The target was a bacterial peptidyl-prolyl cis-trans isomerase.

Target sequence: MVDQATQGLTNEGLQIETTTEGTGVAAIVGDTVLVHYTGKLDDGTVFDSSVENGRSPIEFTLGQNKVIKGWEQGIVGMKVGEKRHLVIPPALAYGAAGLGSVPPNATLNFDVELVEVVAPSDAAATPPSK

Starting nanobody, numbered sequentially along the chain: QVQLQESGGGLVQAGGSLRLSCAASGITSDIYYVAWYRQTPGKQRERIAIINLDGSIDYVDSVKGRFTISRDDAKNTMYLQMNSLIPEDTAVYYCNLALNYVSPDSVFWGRGTQVTVSS

All structures and outcomes described here were computed, not measured, and each design was assessed at its predicted interface.

The first candidate introduced D105W into CDR3 and scored far below the starting design, which served as the reference. D105 had formed a salt bridge with target K66. Tryptophan is bulky and cannot pair with the lysine's charge, which may explain why no reliable binding arrangement emerged.

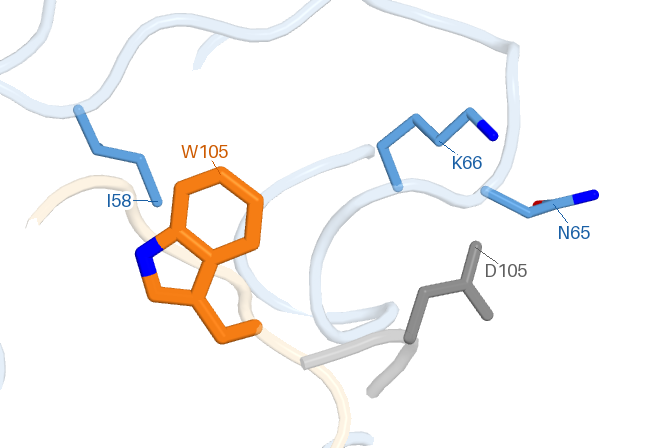
D105W overlaid on the reference pose near target I58, N65 and K66, with the old side chain gray, the new one orange and target residues blue. These views use one predicted model apiece and draw its polar contacts as dashes; only those that persist from model to model count as bonds in the text.

Together, Y32E in CDR1 and V102M and V107F in CDR3 were predicted to impair binding. Y32 had hydrogen-bonded to target D48 and rested against R55. Glutamate made a salt bridge with R55 but brought a like charge close to D48. M102 kept valine's contacts and also reached target D48 and I58, while F107 added target Y94 to its contact with target L99. The binder's D105 lost its salt bridge. Electrostatic costs may have outweighed the extra packing, although no single replacement could be blamed.

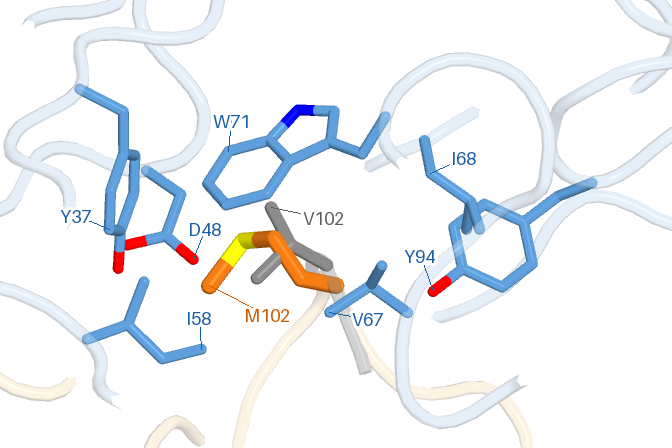
V102M with target Y37, D48, I58, V67, I68, W71 and Y94.

Y101T in CDR3 made the nanobody much less likely to bind, by the model. The tyrosine had lain against target F47, D48, L99, G100 and V102, with hydrogen bonds to S101 and, through its own backbone, to D48 and Y94. The candidate could not be placed with confidence. Threonine retains a hydroxyl but probably lacked the reach and broad ring surface needed to span these residues.

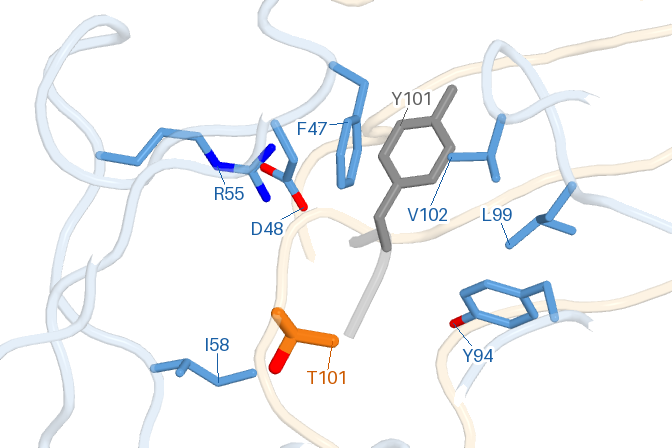
Y101T overlaid on the reference pose among target F47, D48, R55, I58, Y94, L99 and V102.

Predicted affinity decreased sharply with N52R in CDR2. N52 had hydrogen-bonded to target S101, whereas the arginine candidate yielded no dependable pose. A long, charged side chain may have been hard to accommodate where a compact amide had met the serine.

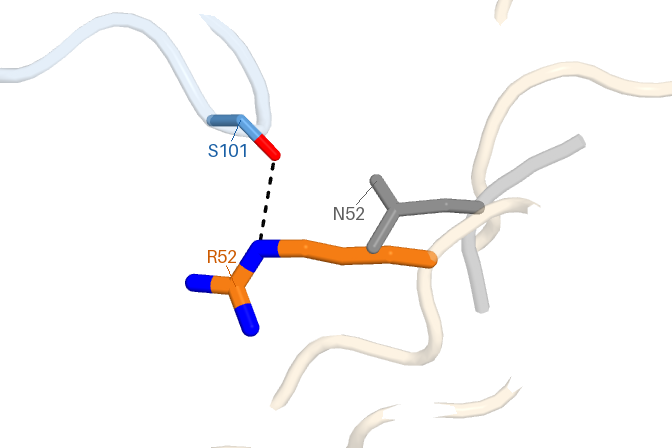
N52R beside target S101.

V102E in CDR3 was predicted to destabilize the complex severely. Valine had sat against the aromatic target residues Y37, W71 and F110, and its backbone had hydrogen-bonded to that of I68. With glutamate, the binding geometry was uncertain. Burying a carboxylate among these rings would be costly, a likely reason for the decline.

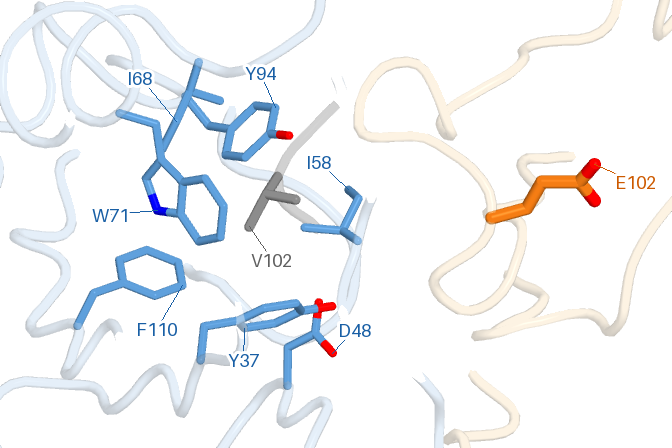
V102E overlaid on the reference pose among target Y37, D48, I58, I68, W71, Y94 and F110.

The next candidate combined Y33K, L53F and P104I, one in each CDR. It scored above the starting design and became the reference. I104 preserved proline's contacts with target V67 and I68 and added both packing and a backbone hydrogen bond with K66, while the binder's S103 lost its bond to that residue. Unlike proline, isoleucine has a backbone NH to donate. F53 lay against target R55, as leucine had. K33 gave up tyrosine's contacts with target L99 and G100 and only grazed F47 and S101.

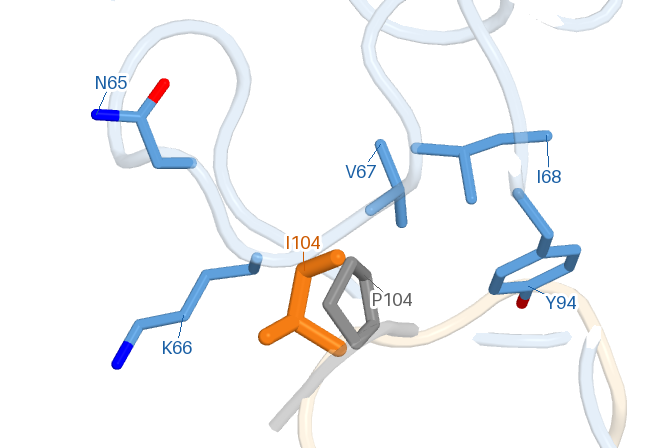
P104I with target N65, K66, V67, I68 and Y94.

K33Y, which restored the original CDR1 residue, was predicted to improve binding and was carried forward. The ring again covered target L99 and G100, apparently suiting this nonpolar stretch of loop better than lysine. The binder's I50 also gained contact with target S101, and F53 with N53. The earlier gain thus appeared to come from L53F, P104I or both, in spite of Y33K.

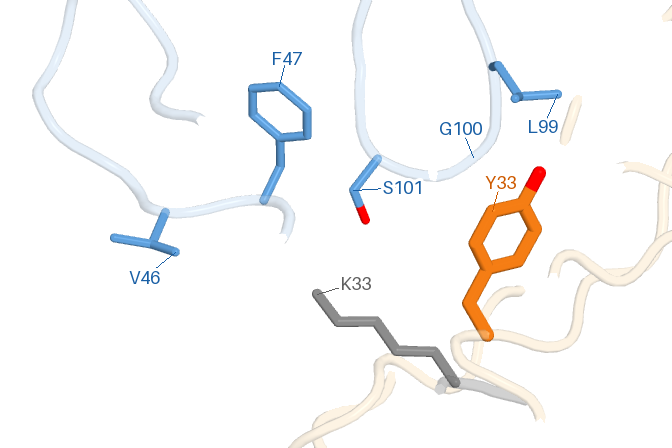
K33Y with target V46, F47, L99, G100 and S101.

With N52H, the candidate scored far below this reference. Histidine kept the hydrogen bond to target S101 and added packing there, so its own contacts did not explain the result. Elsewhere, binder R47 lost its packing against target G100, and F53 lost N53. Taken with N52R, this suggested that position 52 tolerated larger side chains poorly.

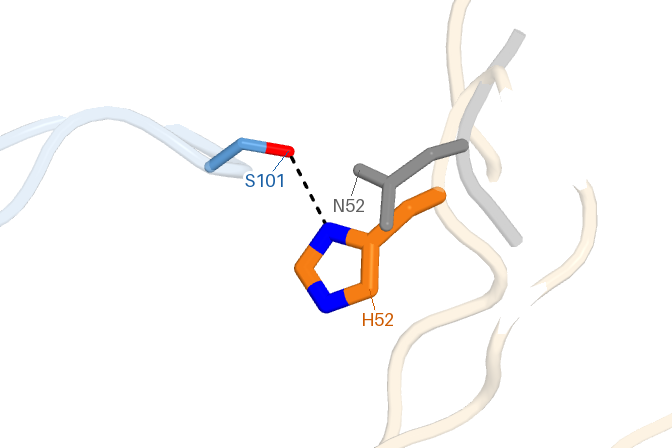
N52H beside target S101.

A large decrease in predicted affinity followed F53L, V102P and I104P, and no trustworthy pose was obtained. Two of these replacements restored original residues, leaving V102P as the only difference from the starting design, which did have a defined interface. Proline at 102 was therefore the likely cause of the lost pose. It constrains the loop and lacks an NH, so it may have disrupted the backbone pairing with target I68.

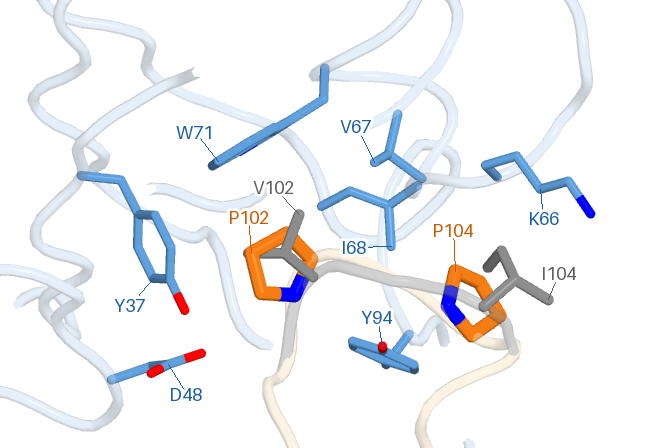
V102P and I104P with target Y37, D48, K66, V67, I68, W71 and Y94.

Three CDR3 replacements, L99E, V102F and I104T, left the nanobody far less likely to bind, by the model. In the reference, the backbone of binder L99 had hydrogen-bonded to target R55, V102 had occupied the aromatic pocket, and I104 had lain along target K66, V67 and I68. The candidate's position on the target was unresolved. Phenylalanine may have crowded the pocket and threonine offered less nonpolar surface, but the three effects were not separated.

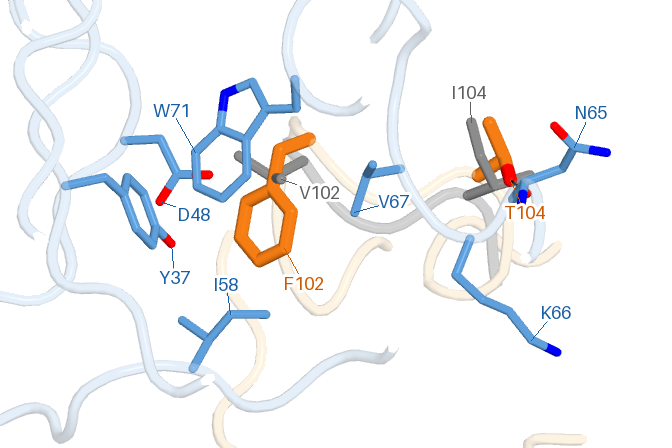
V102F and I104T with target Y37, D48, I58, N65, K66, V67 and W71.

F53Y in CDR2 left predicted affinity essentially unchanged, and phenylalanine was retained. F53 had rested against target N53 and R55, whereas tyrosine made only glancing contact with V46, F47 and N53. The added hydroxyl brought no evident benefit, and the ring's exact contacts seemed to matter little.

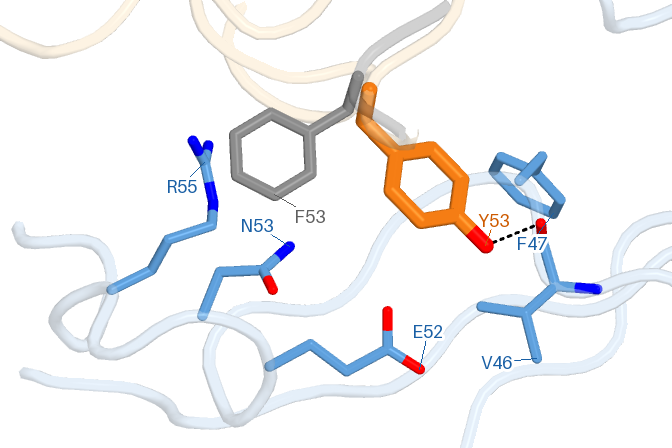
F53Y with target V46, F47, E52, N53 and R55.

N100G in CDR3 was predicted to impair binding substantially. Asparagine had contacted target I58, while glycine only brushed D48. Binder Y101 gained interactions with target Y94 and S101, but I104 lost its contact with I68. Removing the side chain may have both reduced packing and loosened the loop that carried the main contacts.

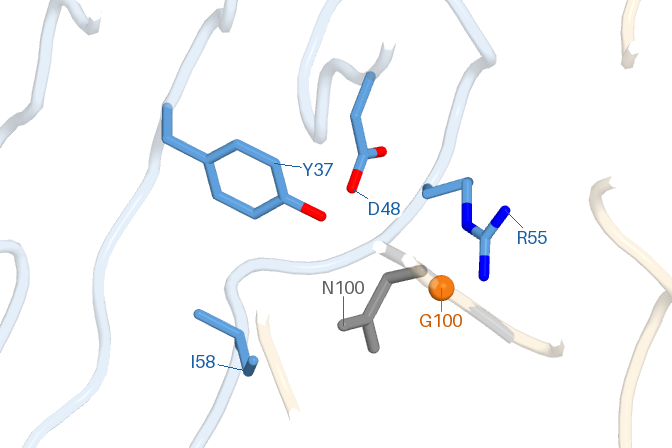
N100G with target Y37, D48, R55 and I58.

I31S in CDR1 was predicted to stabilize the complex, and this candidate became the reference. Isoleucine had made no consistent contact, whereas serine sat against target R55. Binder Y32 lost its packing with target D48 and R55, F53 shifted from N53 to D48, and Y101 gained Y94. A small polar residue plausibly suited the arginine's surroundings better, although the rearranged neighbors may also have contributed.

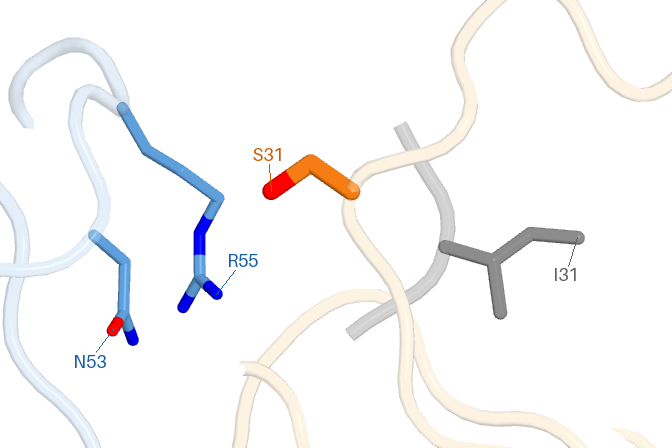
I31S with target N53 and R55.

The candidate carrying Y33D, N52A and L99I, in CDR1, CDR2 and CDR3 respectively, scored below the reference. D33 exchanged tyrosine's contact with target G100 for a salt bridge to R55 and a hydrogen bond to S101. A52 could not keep asparagine's bond to S101. The backbone of I99 hydrogen-bonded to target R55, which leucine had scarcely reached in this reference. The new polar interactions may not have offset the missing ring and amide, but their individual effects were unknown.

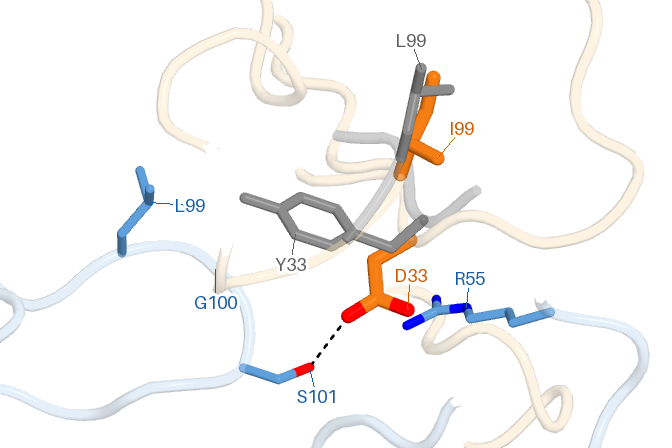
Y33D and L99I with target R55, L99, G100 and S101.

I50Y in CDR2, together with V102N and S103I in CDR3, was predicted to destabilize the complex greatly. Y50 made only marginal contact with target G100, where isoleucine had packed. N102 retained W71 but lost target Y37, V67 and F110 and the backbone bond to I68. I103 gained contact with target I58, which N100 lost, and Y101 lost its backbone bond to D48. A polar amide in the aromatic pocket was a plausible contributor, though it was not tested alone.

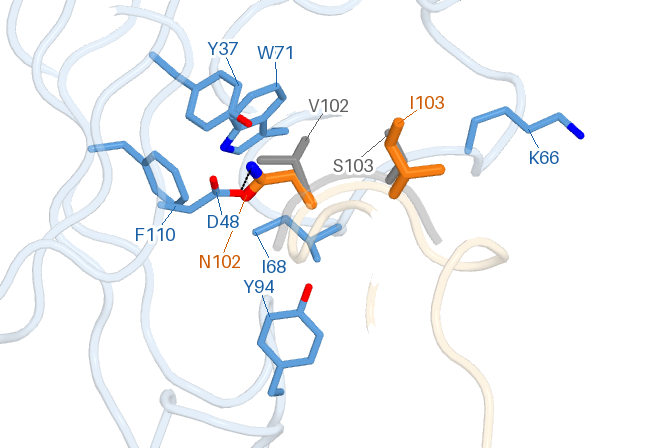
V102N and S103I with target Y37, D48, K66, I68, W71, Y94 and F110.

The best design overall carried I31S, L53F and P104I. It scored far above the starting nanobody, and its interface was predicted with confidence.

Final sequence: QVQLQESGGGLVQAGGSLRLSCAASGITSDSYYVAWYRQTPGKQRERIAIINFDGSIDYVDSVKGRFTISRDDAKNTMYLQMNSLIPEDTAVYYCNLALNYVSIDSVFWGRGTQVTVSS

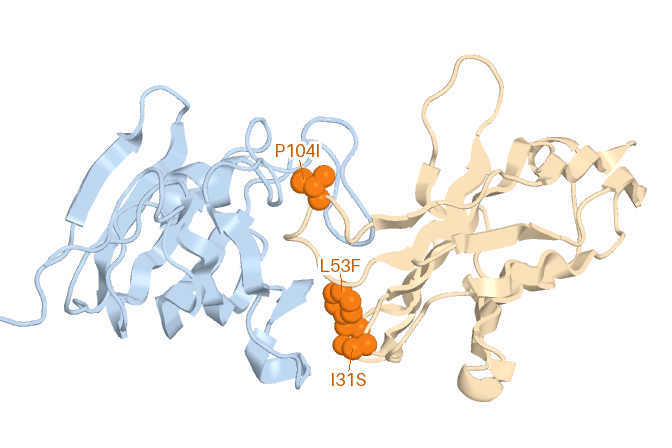
The final complex, with the target pale blue, the binder pale orange and side chains that differ from the start shown as orange spheres.

The predictions favored an interface carried by CDR3. Its core was a tyrosine at 101 spanning target F47, D48, Y94 and the L99–V102 loop, and a compact hydrophobic valine at 102 against target Y37, W71 and F110. These were supported by asparagine at 100 against target I58, isoleucine at 104 along target K66–I68, and aspartate at 105 paired with K66. Outside CDR3, the preferred residues were serine at 31 and an aromatic ring at 53 near target R55, tyrosine at 33 over G100, and asparagine at 52 bonded to S101. Binder framework residues Y37 and R47 also hydrogen-bonded to the backbone of target G100.

The predictions disfavored charge or proline at 102, threonine at 101, glycine at 100, larger residues at 52 and tryptophan in place of the charge at 105. Every candidate that replaced V102 fared worse, as did both that gained a salt bridge to target R55 by giving up a CDR1 tyrosine, although most of these carried other replacements too.